# Nanobody mutations against a YdcH family protein

The target is a YdcH family protein from Nitrospirota, or possibly one domain of it.

Target sequence: MEREDRVIEMLRQKNWQFRHLEKLHGQLDQSLQEMTRRRVLTPQEEIQKKEFQKKKLAAKDEMTTMIRHFQMGEGADLKSARSNPPLSARGH

Starting nanobody, numbered sequentially along the chain: QVQLVETGGGLVQPGGSLRLSCTASGFTLSDYLVTWYRQAPGKQRELVAVIFRNPSLTNYTDSVRGRFTISRDNTKNMVYLQMNSLKPEDTAVYYCNVPDPDSWGQGTQVTVSS

Predicted structure:
């Protein structure tokens, strides 16, 4: 957890895609909390709620992948994109 | 070598439409979350749209929601950005990118001129 917190802070500082995913995740979480407080949703709102839930999960999954990749690649593996196409955004 | 190439930009009138394409060489786009960004002169690069590995999951910045549609065609190894109801504030260089290689292509210029 403490090492993961360090990795998260480094990703916030250096990886703007991570920052956008973190922002998206927070916005979706807030929207879902507001929807949960409303006890009655229209059918269209129920569809939107399910879409928000899926997006929130996907954003979290992608951020988790980035964290794991950074932790495993710690040791400055900065050459992978230029010499080989080992793309670490794959589902691990 | 891994590269992303953006095409499809041009000059259009307000209210017009363009479709941008993102193609990849050296890897398979369907394995990645793909993001479109744009950068207007004198402004910071901003996120426009995201398509997840599950192509039914997308997200958009508020200023383009309802007007732009991101999609992918995995059989062609391509991601698209359909831009409708274009406005002068959409004028920018548009880039596509994937999370791991933090490298940018040349982008494709979109100019919306009244």
């Amino acid at each position: 957890m403490e090492r993961e917190d360090r990795v998260i802070e480094m990703l916030r500082q250096k990886n703007w895609q991570f920052r956008h995913l973190e922002k998206l995740h927070g916005q979706l979480d807030q929207s879902l909390q507001e929807m949960t407080r409303r006890r009655v949703l229209t059918p269209q709102e129920e569809i939107q709620k399910k879409e928000f839930q899926k997006k929130k999960l996907a954003a979290k999954d992608e951020m988790t992948t980035m964290i794991r990749h950074f932790q495993m690649g710690e040791g400055a593996d900065l050459k992978s994109a230029r010499s080989n196409p080992p793309l670490s955004a794959r589902g691990h | 070598q891994v590269q992303l190439v953006e095409t499809g930009g041009g000059l259009v009138q307000p209210g017009g439409s363009l479709r941008l394409s993102c193609t990849a060489s050296g890897f398979t786009l369907s394995d990645y979350l793909v993001t479109w960004y744009r950068q207007a002169p004198g402004k910071q690069r901003e996120l426009v749209a995201v398509i997840f590995r599950n192509p039914s999951l997308t997200n958009y910045t508020d200023s383009v929601r309802g007007r732009f549609t991101i999609s992918r065609d995995n059989t062609k190894n391509m991601v698209y950005l359909q831009m409708n109801s274009l406005k002068p504030e959409d004028t920018a260089v548009y880039y596509c990118n994937v999370p791991d290689p933090d490298s940018w292509g040349q982008g494709t210029q979109v100019t919306v001129s009244s």

All structures and binding outcomes here are predictions, with no affinity measurements behind them.

## L57→G

The first candidate, L57→G in CDR2, is computed to be unfavorable. Neither it nor the starting nanobody docks convincingly, so no contact explains the difference. The start remains the reference.

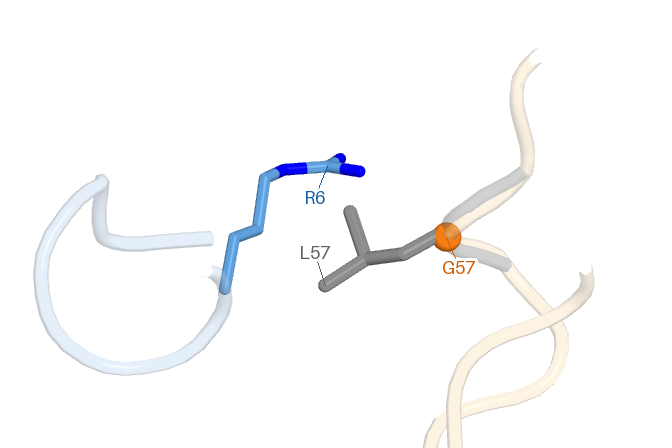
L57→G near target R6, with the old binder overlaid on the new pose (old side chain gray, new orange, target blue). In every panel, a dashed line is a polar contact in that particular model; the text counts only contacts that most of the models share.

## F27→Y and D102→Y

Combining F27→Y in CDR1 with D102→Y in CDR3 is predicted to improve binding, and this becomes the reference. The nanobody now has a credible docking position, yet neither tyrosine touches the target consistently. The contacts don't explain the gain, and we can't divide it between the mutations.

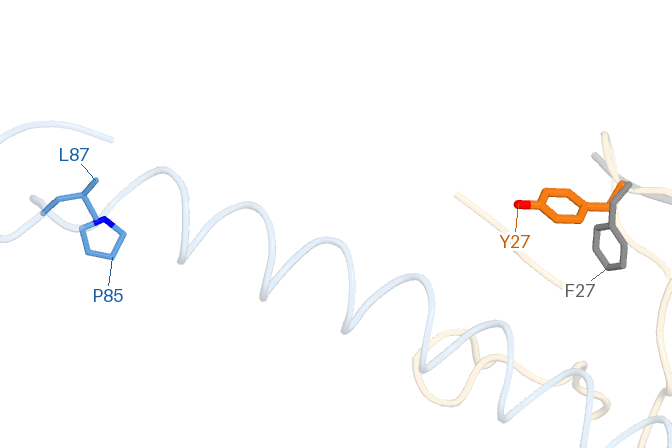
F27→Y with target P85 and L87.

## T35→R and P99→G

T35→R in CDR1, with P99→G in CDR3, is predicted to destabilize the complex greatly. In the reference, T35 hydrogen-bonds to target Q17 and P99 rests against target Q17 and M66; the candidate has no reliable placement. Arginine may be too long for threonine's place, while glycine gives up proline's surface and rigidity.

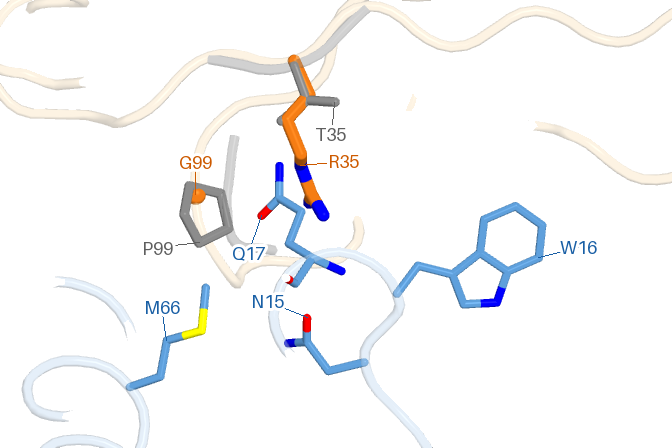
T35→R and P99→G overlaid on the reference pose, with target N15, W16, Q17 and M66.

## R53→N and L57→V

The CDR2 pair R53→N and L57→V is expected to give a much weaker binder. R53 forms a salt bridge with target E62, which neutral asparagine cannot do, and L57 lies against target K54, which the shorter valine may not reach. Either change could account for the loss of a defined binding mode.

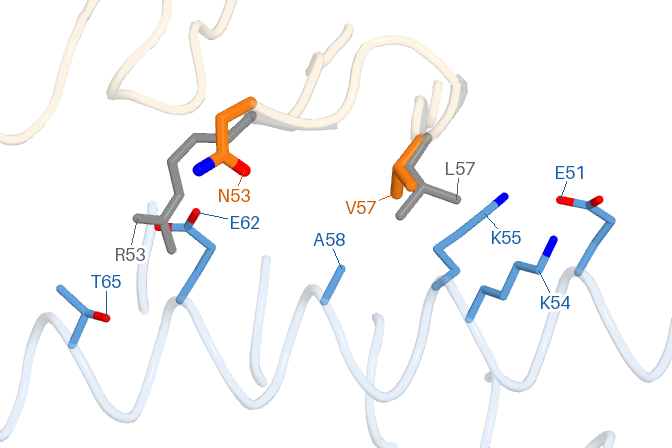
R53→N and L57→V overlaid on the reference pose, with target E51, K54, K55, A58, E62 and T65.

## T35→H and L57→E

Together, T35→H and L57→E are computed to be strongly unfavorable, and the docking again becomes uncertain. Histidine may be too bulky to reproduce threonine's bond to target Q17. Glutamate looks like a partner for target K54, but leucine probably uses that lysine's hydrocarbon stem, where a charge would fit poorly.

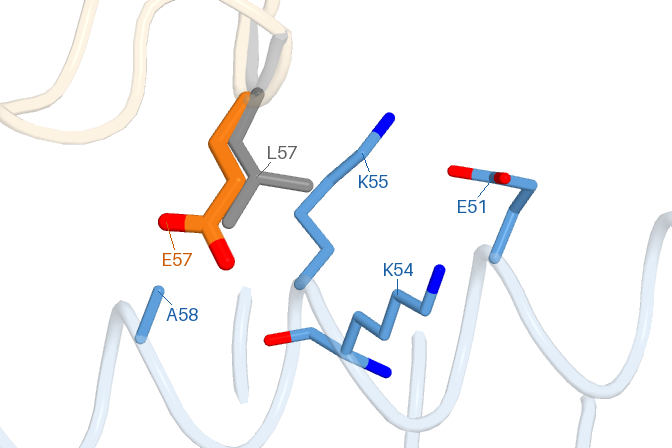
L57→E overlaid on the reference pose, with target E51, K54, K55 and A58.

## L57→A

On its own, L57→A is predicted to impair binding severely. Trimming leucine to a methyl group is enough to leave the nanobody without a dependable placement, which suggests that its nonpolar contact with target K54 helps anchor CDR2.

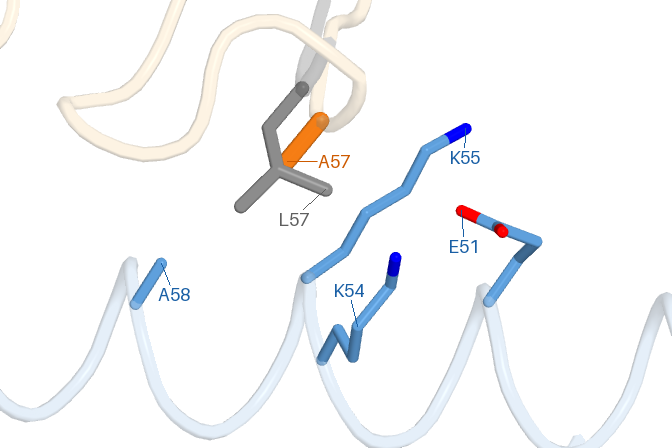
L57→A with target E51, K54, K55 and A58.

## L33→F and D100→N

L33→F in CDR1, with D100→N in CDR3, is predicted to stabilize the complex, and both are carried forward. The larger ring keeps leucine's contacts with target L21 and E62 and adds Q17. Whereas D100 only grazes target Q17, the neutral N100 sits against target H69 and hydrogen-bonds to it.

The nanobody's Y102 also engages now, touching target N15 and hydrogen-bonding to the backbone of target W16. Either mutation, or both, could be responsible for the improvement.

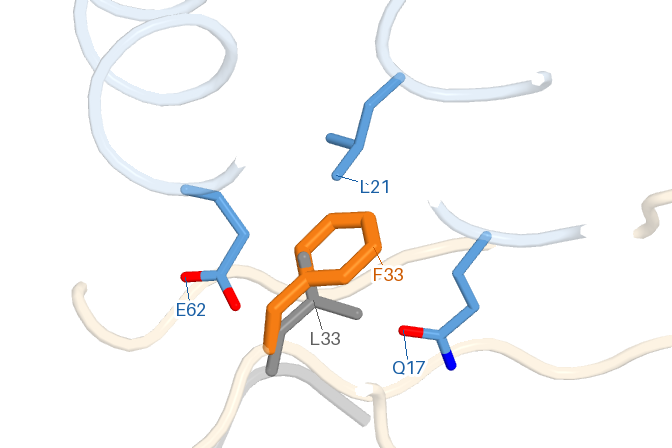
L33→F with target Q17, L21 and E62.

## P99→D and Y102→D

Introducing P99→D and Y102→D is computed to be unfavorable. The nanobody docks differently: D99 hydrogen-bonds to target S83 and, through its own backbone, to target R82, replacing proline's contacts with Q17 and M66. D102 loses tyrosine's hold on target N15 and W16. The new polar bonds apparently don't repay what is lost.

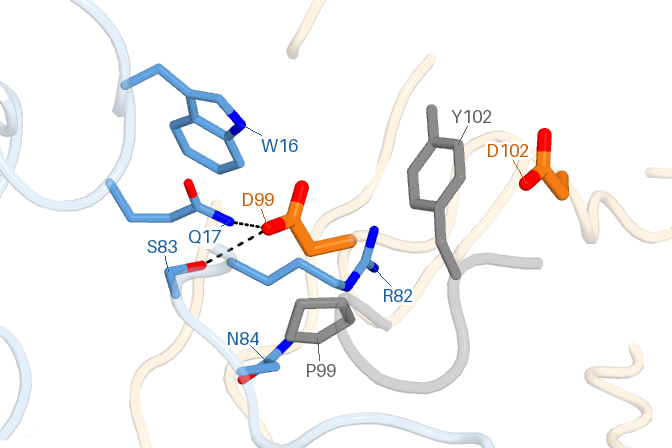
P99→D and Y102→D with target W16, Q17, R82, S83 and N84, the old binder overlaid on the new pose.

## R53→K

R53→K is predicted to leave binding about the same, and the reference keeps arginine. Lysine preserves the salt bridge with target E62, so a positive charge on a long side chain seems to be what counts here.

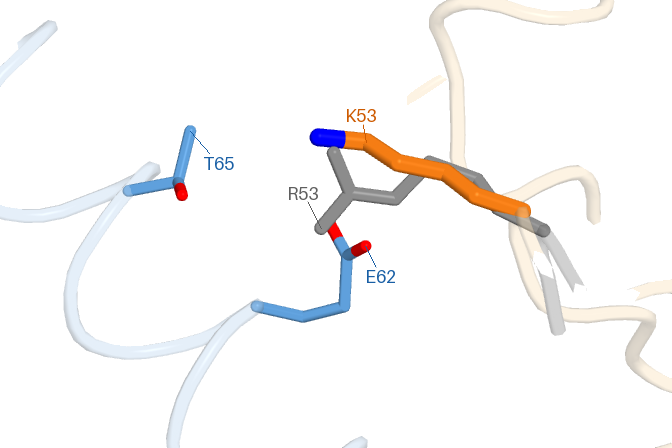
R53→K with target E62 and T65.

## F33→I and Y102→E

F33→I with Y102→E is computed to be roughly neutral and isn't adopted. Isoleucine keeps target L21 and E62 but loses Q17. Glutamate reproduces both the contact with target N15 and the bond to the W16 backbone, so these don't require a ring. The nanobody's N100, meanwhile, trades its hydrogen bond to target H69 for contact with M66.

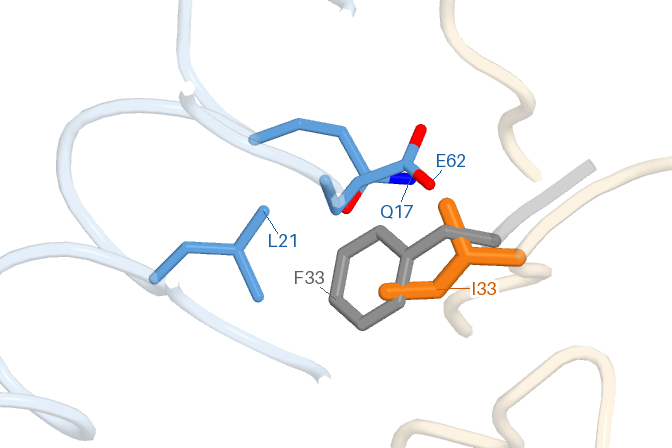
F33→I with target Q17, L21 and E62.

## L57→P

With L57→P, we expect a far weaker binder, and no convincing docking emerges. Proline is nonpolar, but it probably lacks leucine's reach toward target K54, and its ring may distort the CDR2 backbone.

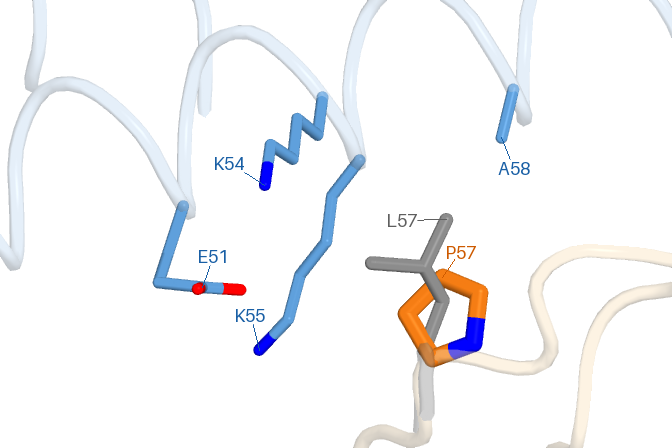
L57→P overlaid on the reference pose, with target E51, K54, K55 and A58.

## F33→L and Y102→G

Pairing F33→L with Y102→G is predicted to impair binding sharply, leaving no well-defined complex. Leucine shrinks the side chain facing target Q17, L21 and E62, while glycine removes the one meeting N15 and W16. An earlier reference docks with L33, so I suspect the glycine, though this candidate doesn't isolate it.

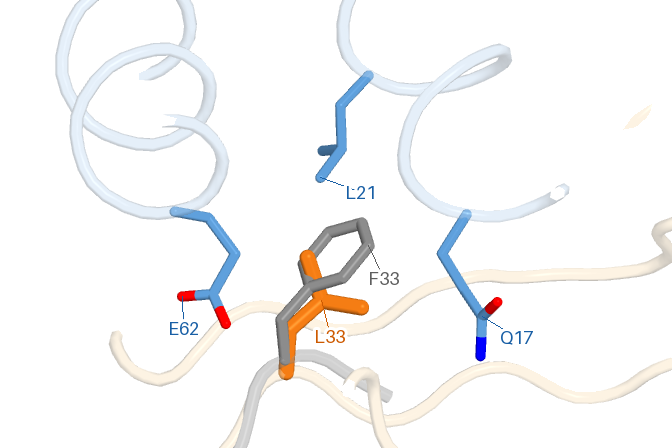
F33→L with target Q17, L21 and E62.

## R53→K and Y102→L

R53→K, this time with Y102→L, is predicted to destabilize the complex. Leucine has no polar side-chain group and makes no lasting contact in tyrosine's place. The nanobody moves: K53 only brushes target E62, Y37 leaves target H20, and N97 and P99 lose contacts with target Q17. Since lysine alone is tolerated, Y102→L is the likelier cause.

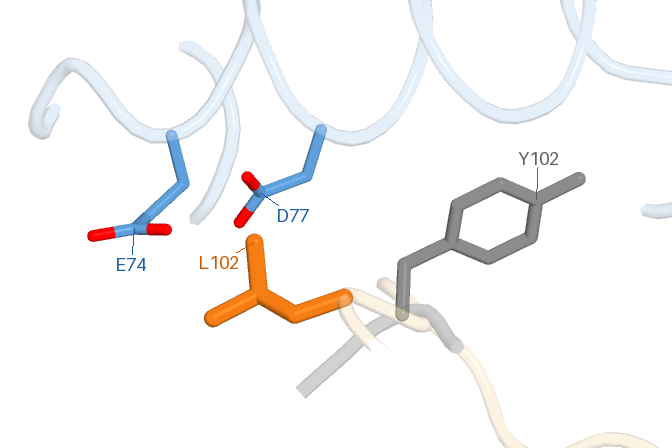
Y102→L with target E74 and D77, the old binder overlaid on the new pose.

## N97→R and P99→N

The CDR3 mutations N97→R and P99→N are expected to make a weaker binder. In the reference, the backbone of N97 hydrogen-bonds to target Q17. The candidate binds in another orientation, with R97 finding no consistent partner and N99 just skimming target H69 instead of meeting Q17 and M66. A long, charged side chain may not fit beside Q17, and losing proline may loosen the loop.

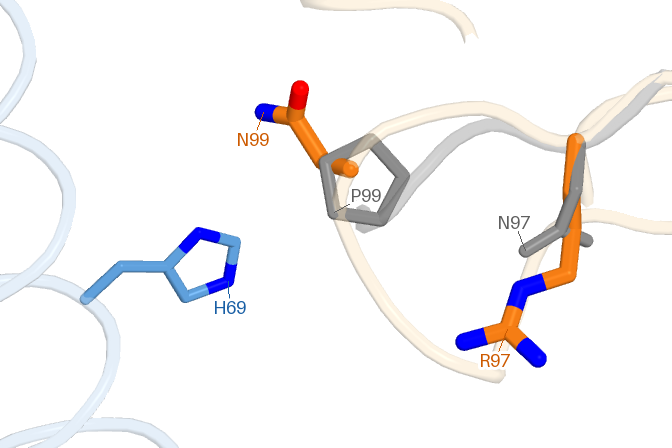
N97→R and P99→N with target H69, the old binder overlaid on the new pose.

## P99→M

P99→M alone is computed to be highly unfavorable, and the nanobody no longer docks reliably. Methionine could in principle supply nonpolar surface to target Q17 and M66, so proline's compact shape or backbone constraint probably matters more than hydrophobicity.

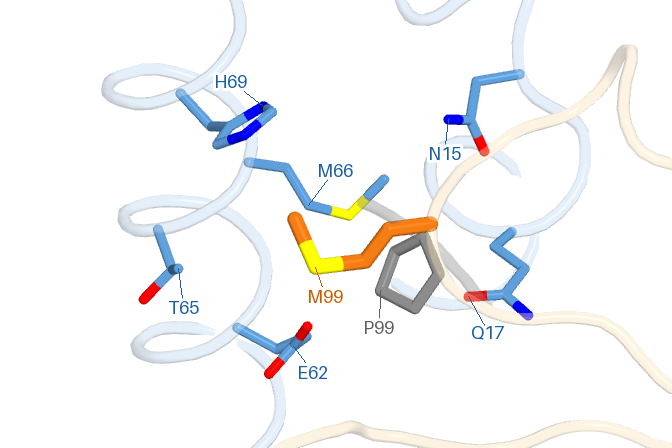
P99→M overlaid on the reference pose, with target N15, Q17, E62, T65, M66 and H69.

## N97→S and P99→L

N97→S with P99→L is predicted to impair binding. Locally little seems amiss: S97 hydrogen-bonds to target Q17, and L99 meets target Q17 and M66. But the nanobody slides, separating its F33, Y37 and F52 from target Q17, H20 and L24, respectively. The cost appears to fall elsewhere in the interface.

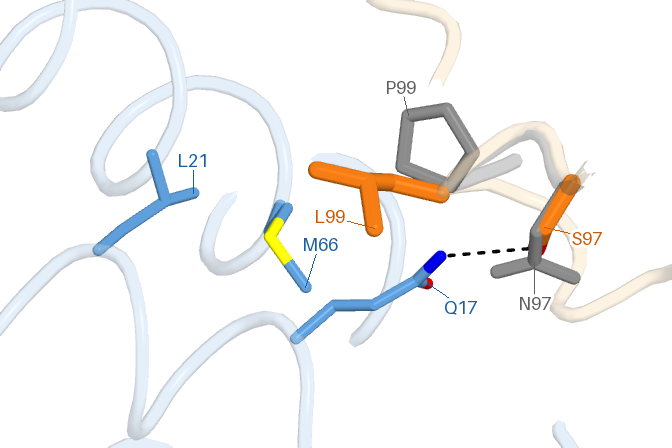
N97→S and P99→L with target Q17, L21 and M66, the old binder overlaid on the new pose.

## N97→V

N97→V is predicted to improve binding greatly and becomes the reference. Valine keeps the backbone hydrogen bond to target Q17 and adds nonpolar contact with that residue. Its compact, branched side chain may also steady the base of CDR3.

As the nanobody resettles, F33 and N100 gain target M66, and F52 gains target E62. T35 and P99 lose their packing against target Q17, though T35 keeps its hydrogen bond, and N100 loses its bond to target H69. The exchange seems to favor a closer fit around E62 and M66.

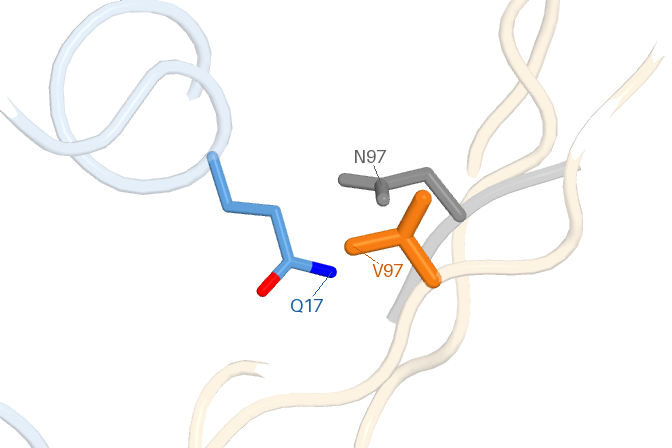
N97→V with target Q17.

## What the target wants

The best design carries F27→Y, L33→F, N97→V, D100→N and D102→Y. It is expected to be a much stronger binder than the start, and its interface is modelled with confidence.

Final sequence: QVQLVETGGGLVQPGGSLRLSCTASGYTLSDYFVTWYRQAPGKQRELVAVIFRNPSLTNYTDSVRGRFTISRDNTKNMVYLQMNSLKPEDTAVYYCVVPNPYSWGQGTQVTVSS

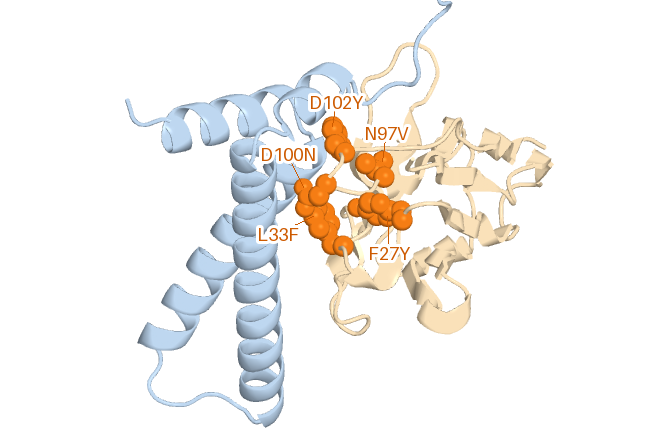
The final complex, with the target pale blue, the nanobody pale orange and side chains that differ from the start as orange spheres.

The predictions favor a binder that surrounds helical target residue Q17, with hydrogen bonds from T35 and the backbone of 97, and packing from F33, V97 and Y102. A small, branched, nonpolar residue suits 97. A sizeable hydrophobic one suits 33, which also meets target L21, E62 and M66. The nanobody's F52 spans target L21, L24, A58, A59 and E62, while framework R45, L47 and W104 touch target W16, H20 and the A81–P85 loop, respectively; none of these four is mutated here.

Elsewhere, the favored choices are arginine or lysine at 53 for target E62, leucine at 57 for target K54, and proline at 99 for target M66. Neutral asparagine at 100 lies against target M66 and H69. Position 102 appears to need a long, polar-tipped side chain, such as tyrosine or glutamate, to reach the backbone of target W16.

The predictions most clearly discourage replacing L57 or P99, where even single nonpolar substitutions do badly. On evidence from paired mutations only, they also argue against bulk at 35, a neutral residue at 53, arginine at 97, and short or purely nonpolar residues at 102.